Nanobody design against a DUF4279 domain

A lone tryptophan sits on one strand of this site, among tyrosines, phenylalanines and charged side chains spread over strands and loops. The target is a DUF4279 domain-containing protein from Planococcaceae, and the binder is a nanobody, numbered sequentially along its chain. All structures are modelled, and each effect on binding comes from a calculated interface score rather than an experiment.

Target sequence: MSSCTNIYCSLNFVSNEVVDLKEFRKDFQLYERLTWVKGDLQFPEYETSTRLESRITIRSEISENNDGESIINAFFEDLLQKKERLLQLKEIYSGEIFFEIIINLESDDSPIVRLQSPHLAFLTELDATLDSYVYDYKERA

Starting nanobody: EVQLVESGGGVVQPGGSLRLSCVASRIMFRHHTWAWYRQTPGNQRDWLATISSRGRTAYADSVKGRFTVSRDNAKNTVYLQMNSLRPEDTALYYCRDEYGEYWGQGTLVTVSS

Backbone model:
Amino acid sequence: MSSCTNIYCSLNFVSNEVVDLKEFRKDFQLYERLTWVKGDLQFPEYETSTRLESRITIRSEISENNDGESIINAFFEDLLQKKERLLQLKEIYSGEIFFEIIINLESDDSPIVRLQSPHLAFLTELDATLDSYVYDYKERA
Amino acid sequence: EVQLVESGGGVVQPGGSLRLSCVASRIMFRHHTWAWYRQTPGNQRDWLATISSRGRTAYADSVKGRFTVSRDNAKNTVYLQMNSLRPEDTALYYCRDEYGEYWGQGTLVTVSS
């Protein structure tokens, strides 16, 4: 049996301002590989290439064995509990928020993405978009 | 494994235009910032342009106003539109992800009469 299809999601907070990452780390576990502050060197070996904007990424756990609905629900429920903090940070840094749901397709699985009514309302309150992407890995390398 | 494939290079006269493409596979393209570089023999790779995940762009002074970077997330592709080409634009052109772990093979642009 090859690798299983997996699903995860992320909240992506983007700002044209220099942000204080400590303000985000207080309440969120950041996905540090996709988190940086405007003005940081984009590639350390090239001094003139700097990050154009601040980006904070919060990522869900990655599903195993086609358990994407549970992962998505848990992720949105956790963030919904922190809605007021997200709204506060969005106001402070003039932030834009978008969500992404990632499906890494490893077999002929048929994964389902489902958002509940309170989570849809949450997206609206954040003025956020949601993108869903399917990456087909059935033919490896 | 991640693969980056540049294409669209060729021979063009001064003042001409070319459009380069970079197709990325096996990487979460939309989460990444993408950049174009170029290299002449014996020299370090020079940064040219960057496009963020949200579509914000930046350019090196040497190409600003002549080159335009863009992206198509549905096709996992980043583009470099090069206008008003000059002989000094002759180089091997590369794309790169924002982690810097991967480079393509490059596509050659030659600007000569």

In the starting model, CDR1 lies against the target's Glu100, Tyr133 and Tyr135, and CDR2 forms salt bridges with its Glu53 and Glu96. CDR3 reaches the target's tryptophan, Trp36, while the framework covers its Phe43 and Tyr46. Each step swaps binder residues in the baseline, the best design so far.

The first step, tyrosine in place of Arg26 and aspartate in place of Arg30 in CDR1, is predicted to be harmful. Arg26 only grazes the target's Arg140, whereas Arg30 rests against its Tyr133. The variant has no reliable modelled placement, so its contacts cannot explain the loss. The baseline stays.

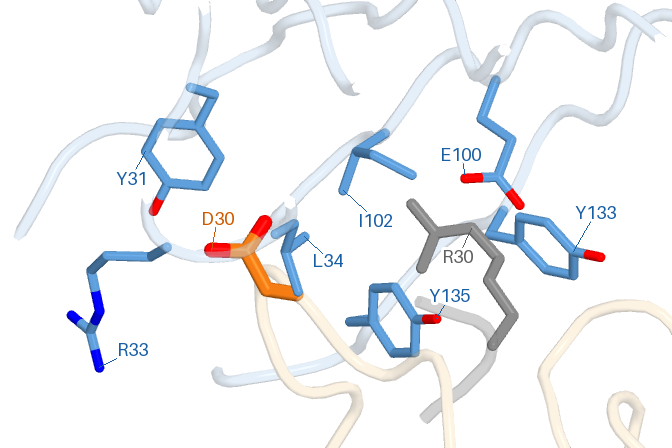
Aspartate in place of Arg30 is overlaid on the earlier pose near target Tyr133 and Tyr135, with the old side chain gray, the new one orange and target residues blue. These views use one predicted model apiece and draw its polar contacts as dashes; the text follows the consensus of the predictions, so the two can differ.

Arginine in place of Thr50 in CDR2, with isoleucine in place of Tyr99 in CDR3, is predicted to be neutral. Arg50 reaches further than threonine, hydrogen-bonding to the backbone of the target's Thr50, and Ile99 keeps the contact with target Leu34. New CDR3 bonds to target Gln42 may be offset by losses at target Ser49 and Glu53. Neither swap is kept.

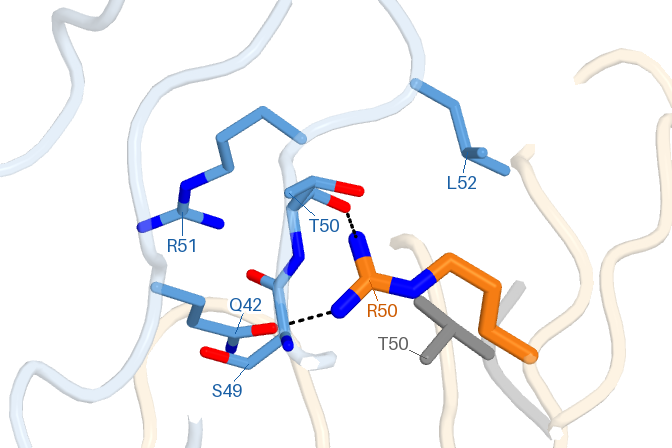
Arginine in place of binder Thr50 appears with target Gln42, Thr50 and Leu52.

Aspartate in place of Ser52 and histidine in place of Arg56, both in CDR2, are predicted to weaken binding. Both original residues bond to the target's Glu53. An aspartate there might be repelled, but the variant's position is too uncertain to tell, and the pair is dropped.

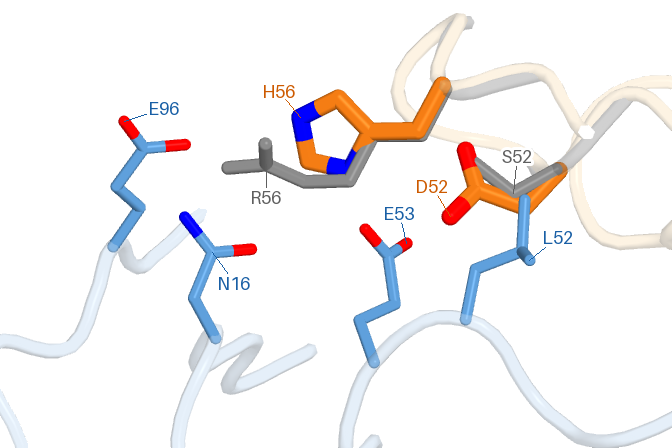
Aspartate in place of Ser52 and histidine in place of Arg56 are overlaid on the earlier pose near target Asn16 and Glu53.

On its own, leucine in place of Arg56 is predicted to be beneficial. It gives up a salt bridge to the target's Glu53 and a hydrogen bond to its Asn16, and settles against its Leu52 instead. The binder's Arg54 now leans on that glutamate. The old polar bonds appear dispensable, perhaps because surface charges are already well satisfied by water. This becomes the baseline.

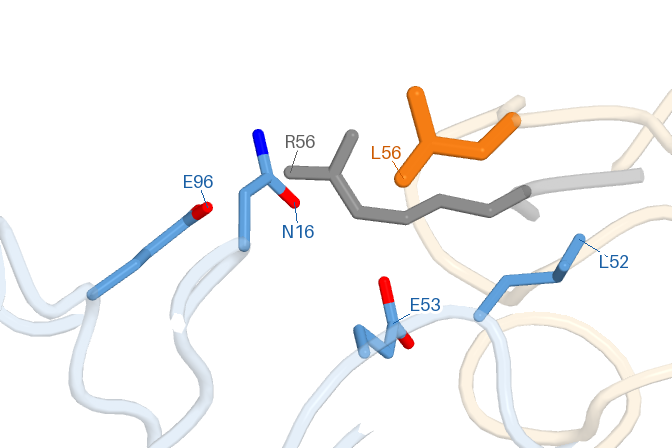
Leucine in place of Arg56 is shown with target Asn16, Leu52 and Glu53.

Leucine in place of Met28 in CDR1, together with asparagine in place of Ser52, is inferior by the score. Leu28 keeps methionine's contacts with the target's Tyr133 and Tyr135 but loses its Glu100. Asn52 still touches target Leu52 but lacks serine's hydrogen bond to target Glu53. Either loss could matter, and both swaps are discarded.

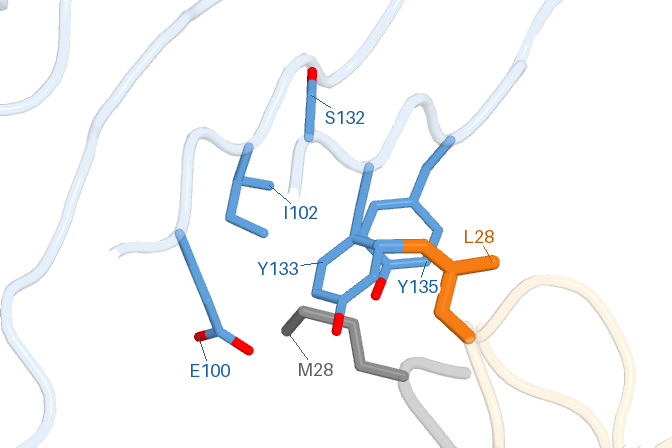
Leucine in place of Met28 is drawn beside target Glu100, Tyr133 and Tyr135.

Proline in place of Thr33 in CDR1 and arginine in place of Gly100 in CDR3 are predicted to strengthen binding. Thr33 brushes the target's Gln42, and proline makes no lasting contact. Arg100 adds a long side chain that hydrogen-bonds to target Tyr8. The pose also shifts, bringing the framework's Trp47 against the target's Phe43 and Tyr46, so the gain may come from that reseating. Both swaps carry forward.

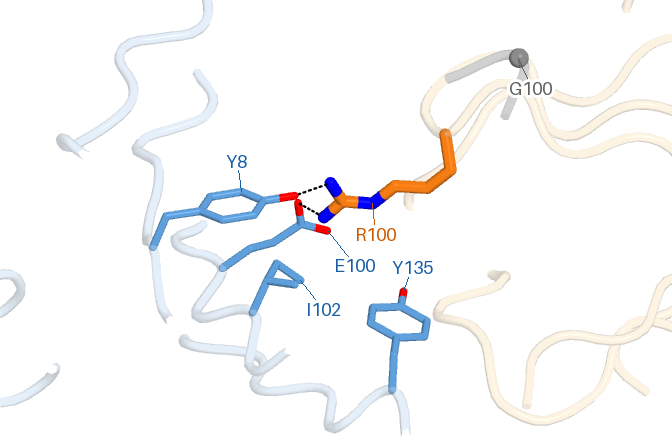
Arginine in place of Gly100 is shown near target Tyr8 and Glu100, with the old binder overlaid on the new pose.

Leucine in place of Met28, now paired with aspartate in place of Leu56, is superior by the score. Leu28 keeps the target's Asp131 and Tyr133 and adds its Glu100. Asp56 touches target Leu52 as leucine did, suggesting that this position need not be hydrophobic. With hydrogen bonds to target Asn16 and Arg55 lost elsewhere, the contacts do not clearly explain the gain. The pair joins the baseline.

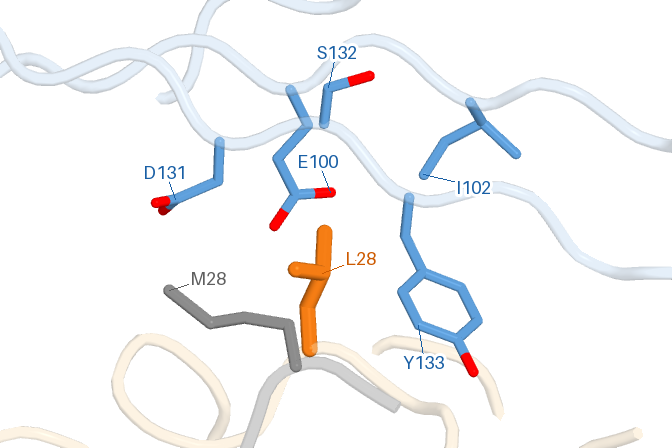
Leucine in place of Met28 appears with target Glu100, Asp131 and Tyr133.

The next step, asparagine in place of His32 in CDR1 and aspartate in place of Glu98 in CDR3, is predicted to be helpful. Position 32 trades a hydrogen bond to the target's Glu100 for one to its Arg55, a natural partner for an amide oxygen. The shorter Asp98 keeps the bond to target Gln42, and the binder's Tyr99 comes against target Trp36. Smaller side chains may allow a closer fit, and both are retained.

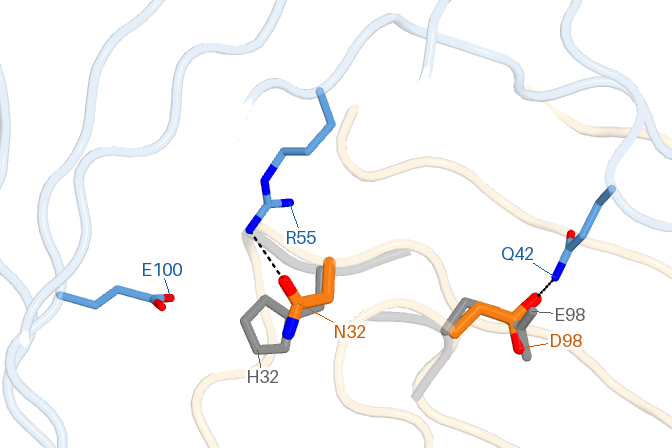
Asparagine in place of His32 and aspartate in place of Glu98 are shown with target Gln42, Arg55 and Glu100.

Serine in place of Phe29 in CDR1, with asparagine in place of Ser52, is predicted to be deleterious. Phe29 has no consistent partner, while Ser29 hydrogen-bonds to the target's Glu100 and touches its Tyr133. Asn52 adds a bond to target Glu53. The binder's Glu1 loses its salt bridge to target Arg140, but the contacts offer no clear explanation. The baseline stands.

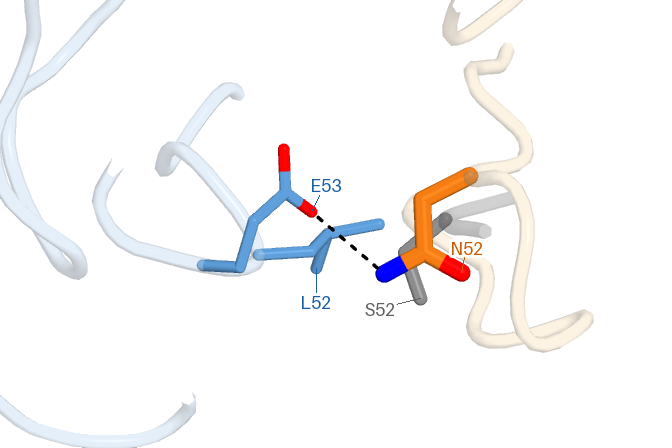
Asparagine in place of Ser52 is drawn with target Leu52 and Glu53.

Threonine in place of Phe29 and methionine in place of Trp34 in CDR1, plus glycine in place of Arg54 in CDR2, are predicted to strengthen binding. Positions 29 and 34 make no regular target contact before or after, and glycine gives up the salt bridge to target Glu96. However, the binder's Ile27 now lies against the target's Tyr133 and Tyr135, and the binder's Pro33 against target Trp36. Shedding bulk may let CDR1 settle onto these rings, though no single swap can be credited. All three enter the baseline.

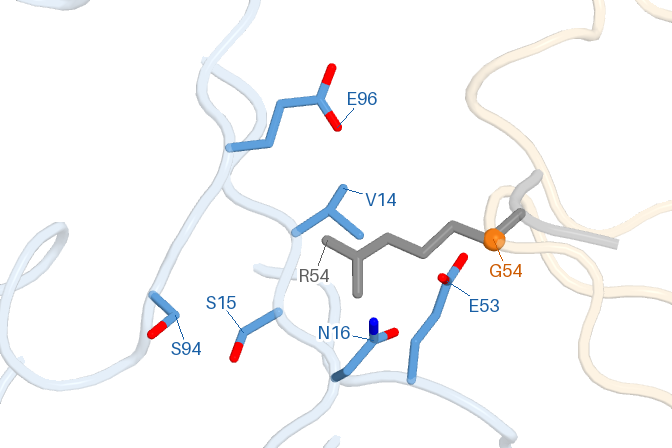
Glycine in place of Arg54 appears near target Asn16, Glu53 and Glu96.

Glutamate in place of Thr57 in CDR2 is predicted to be harmless but brings no gain. Either side chain only skims the target's Leu52, so the added charge apparently finds no partner. Threonine stays.

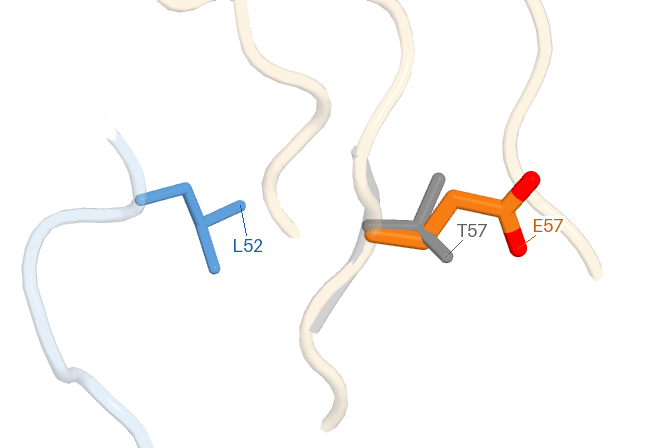
Glutamate in place of Thr57 is shown beside target Leu52.

The score is about level with isoleucine in place of Leu28 and lysine in place of Arg30 in CDR1. Ile28 sits more firmly against the target's Tyr133, while Lys30 loses arginine's faint contact with its Asp131. These conservative swaps are left out.

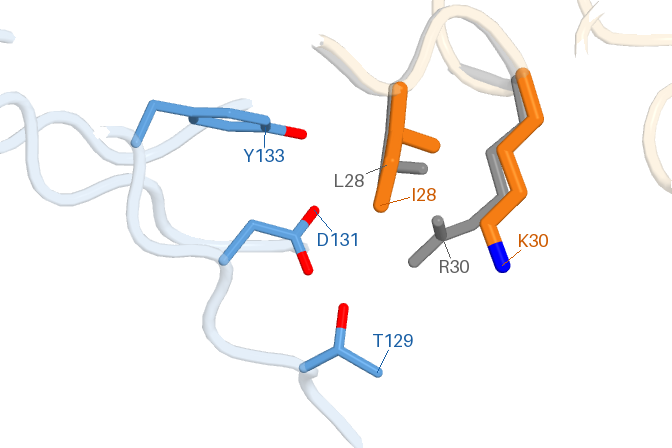
Isoleucine in place of Leu28 and lysine in place of Arg30 appear with target Asp131 and Tyr133.

Glycine in place of Glu101 in CDR3 is predicted to be neutral. It removes a salt bridge to the target's Arg33, and the binder's Ile27 slips off target Tyr133. The bridge seems to contribute little, and the baseline is unchanged.

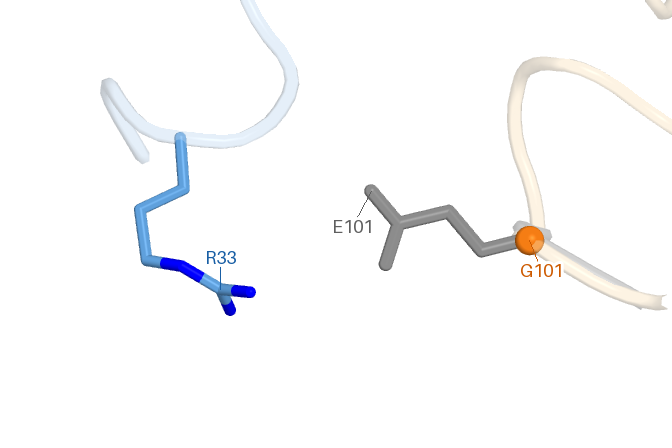
Glycine in place of Glu101 is drawn near target Arg33.

With glycine in place of Ser52 and isoleucine in place of Glu101, predicted binding hardly moves. Gly52 loosens contact with the target's Leu52 and Glu53, though the binder's Thr50 moves against that leucine and may compensate. Ile101 also forgoes the bridge to target Arg33. Neither is adopted.

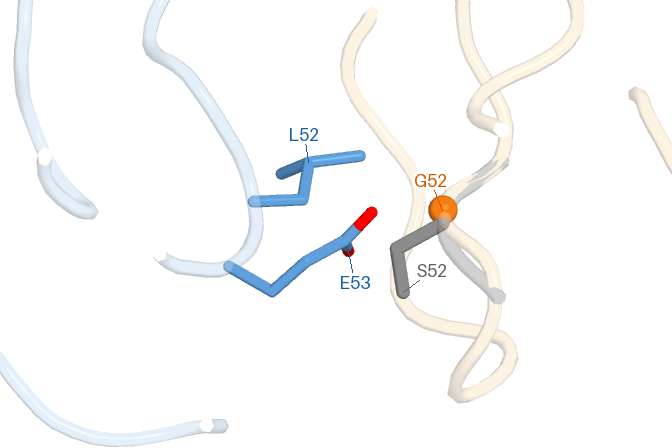
Glycine in place of Ser52 is shown with target Leu52 and Glu53.

Asparagine in place of Ser52, phenylalanine in place of Arg100 and aspartate in place of Glu101 are together predicted to be severely harmful. By this point Arg100 forms a salt bridge with the target's Glu100 and both hydrogen-bonds to and rests on its Tyr133. Phenylalanine cannot make those polar bonds and touches target Tyr135 instead. Asn52 bonds to target Glu53 while the binder's Ser53 loses its hold there, and Asp101 hardly reaches target Arg33. Since position 101 tolerates other swaps, the lost arginine and the asparagine are the likelier causes. The baseline stays.

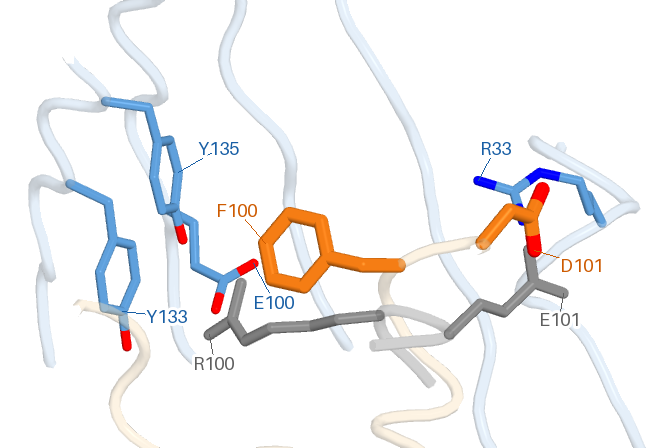
Phenylalanine in place of Arg100 and aspartate in place of Glu101 appear with target Arg33, Glu100, Tyr133 and Tyr135.

The best design is the baseline set when Thr29, Met34 and Gly54 enter, which also carries Leu28, Asn32, Pro33, Asp56, Asp98 and Arg100. It is far superior to the start by the score, and its interface is predicted with confidence.

Final nanobody: EVQLVESGGGVVQPGGSLRLSCVASRILTRHNPMAWYRQTPGNQRDWLATISSGGDTAYADSVKGRFTVSRDNAKNTVYLQMNSLRPEDTALYYCRDDYREYWGQGTLVTVSS

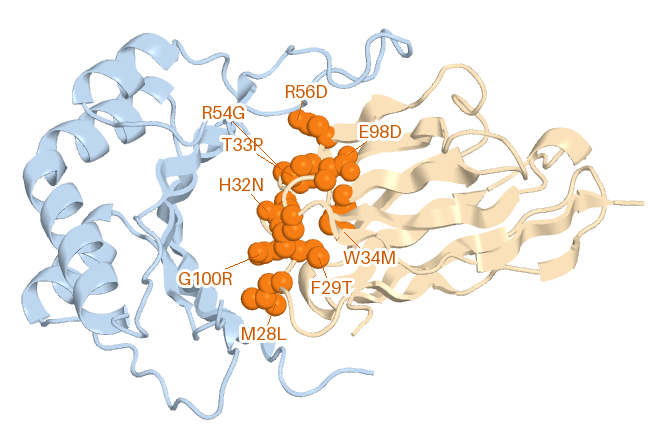
The final complex shows the target in pale blue and the binder in pale orange, with side chains that differ from the start as orange spheres.

The predictions favor covering this target's aromatic rings with nonpolar or aromatic side chains: binder Ile27 on target Tyr133 and Tyr135, binder Pro33 and Tyr99 on target Trp36, and framework Tyr37 and Trp47 on the target's Phe43 loop. They also favor compact polar groups, with binder Asn32 at target Arg55, binder Asp98 at target Gln42 and binder Ser53 at target Glu53. Arginine at binder position 100 appears well matched to the target's Glu100 and Tyr133, although it is never tested alone.

Salt bridges from binder positions 54, 56 and 101 look expendable, and leucine or aspartate at 56 can rest against the target's Leu52. Binder position 52 appears best kept as small as serine or glycine, since every variant with asparagine or aspartate there scores worse, albeit alongside other swaps. The predictions also argue against combining Tyr26 with Asp30 in the binder, and against choosing a swap merely because it adds a hydrogen bond.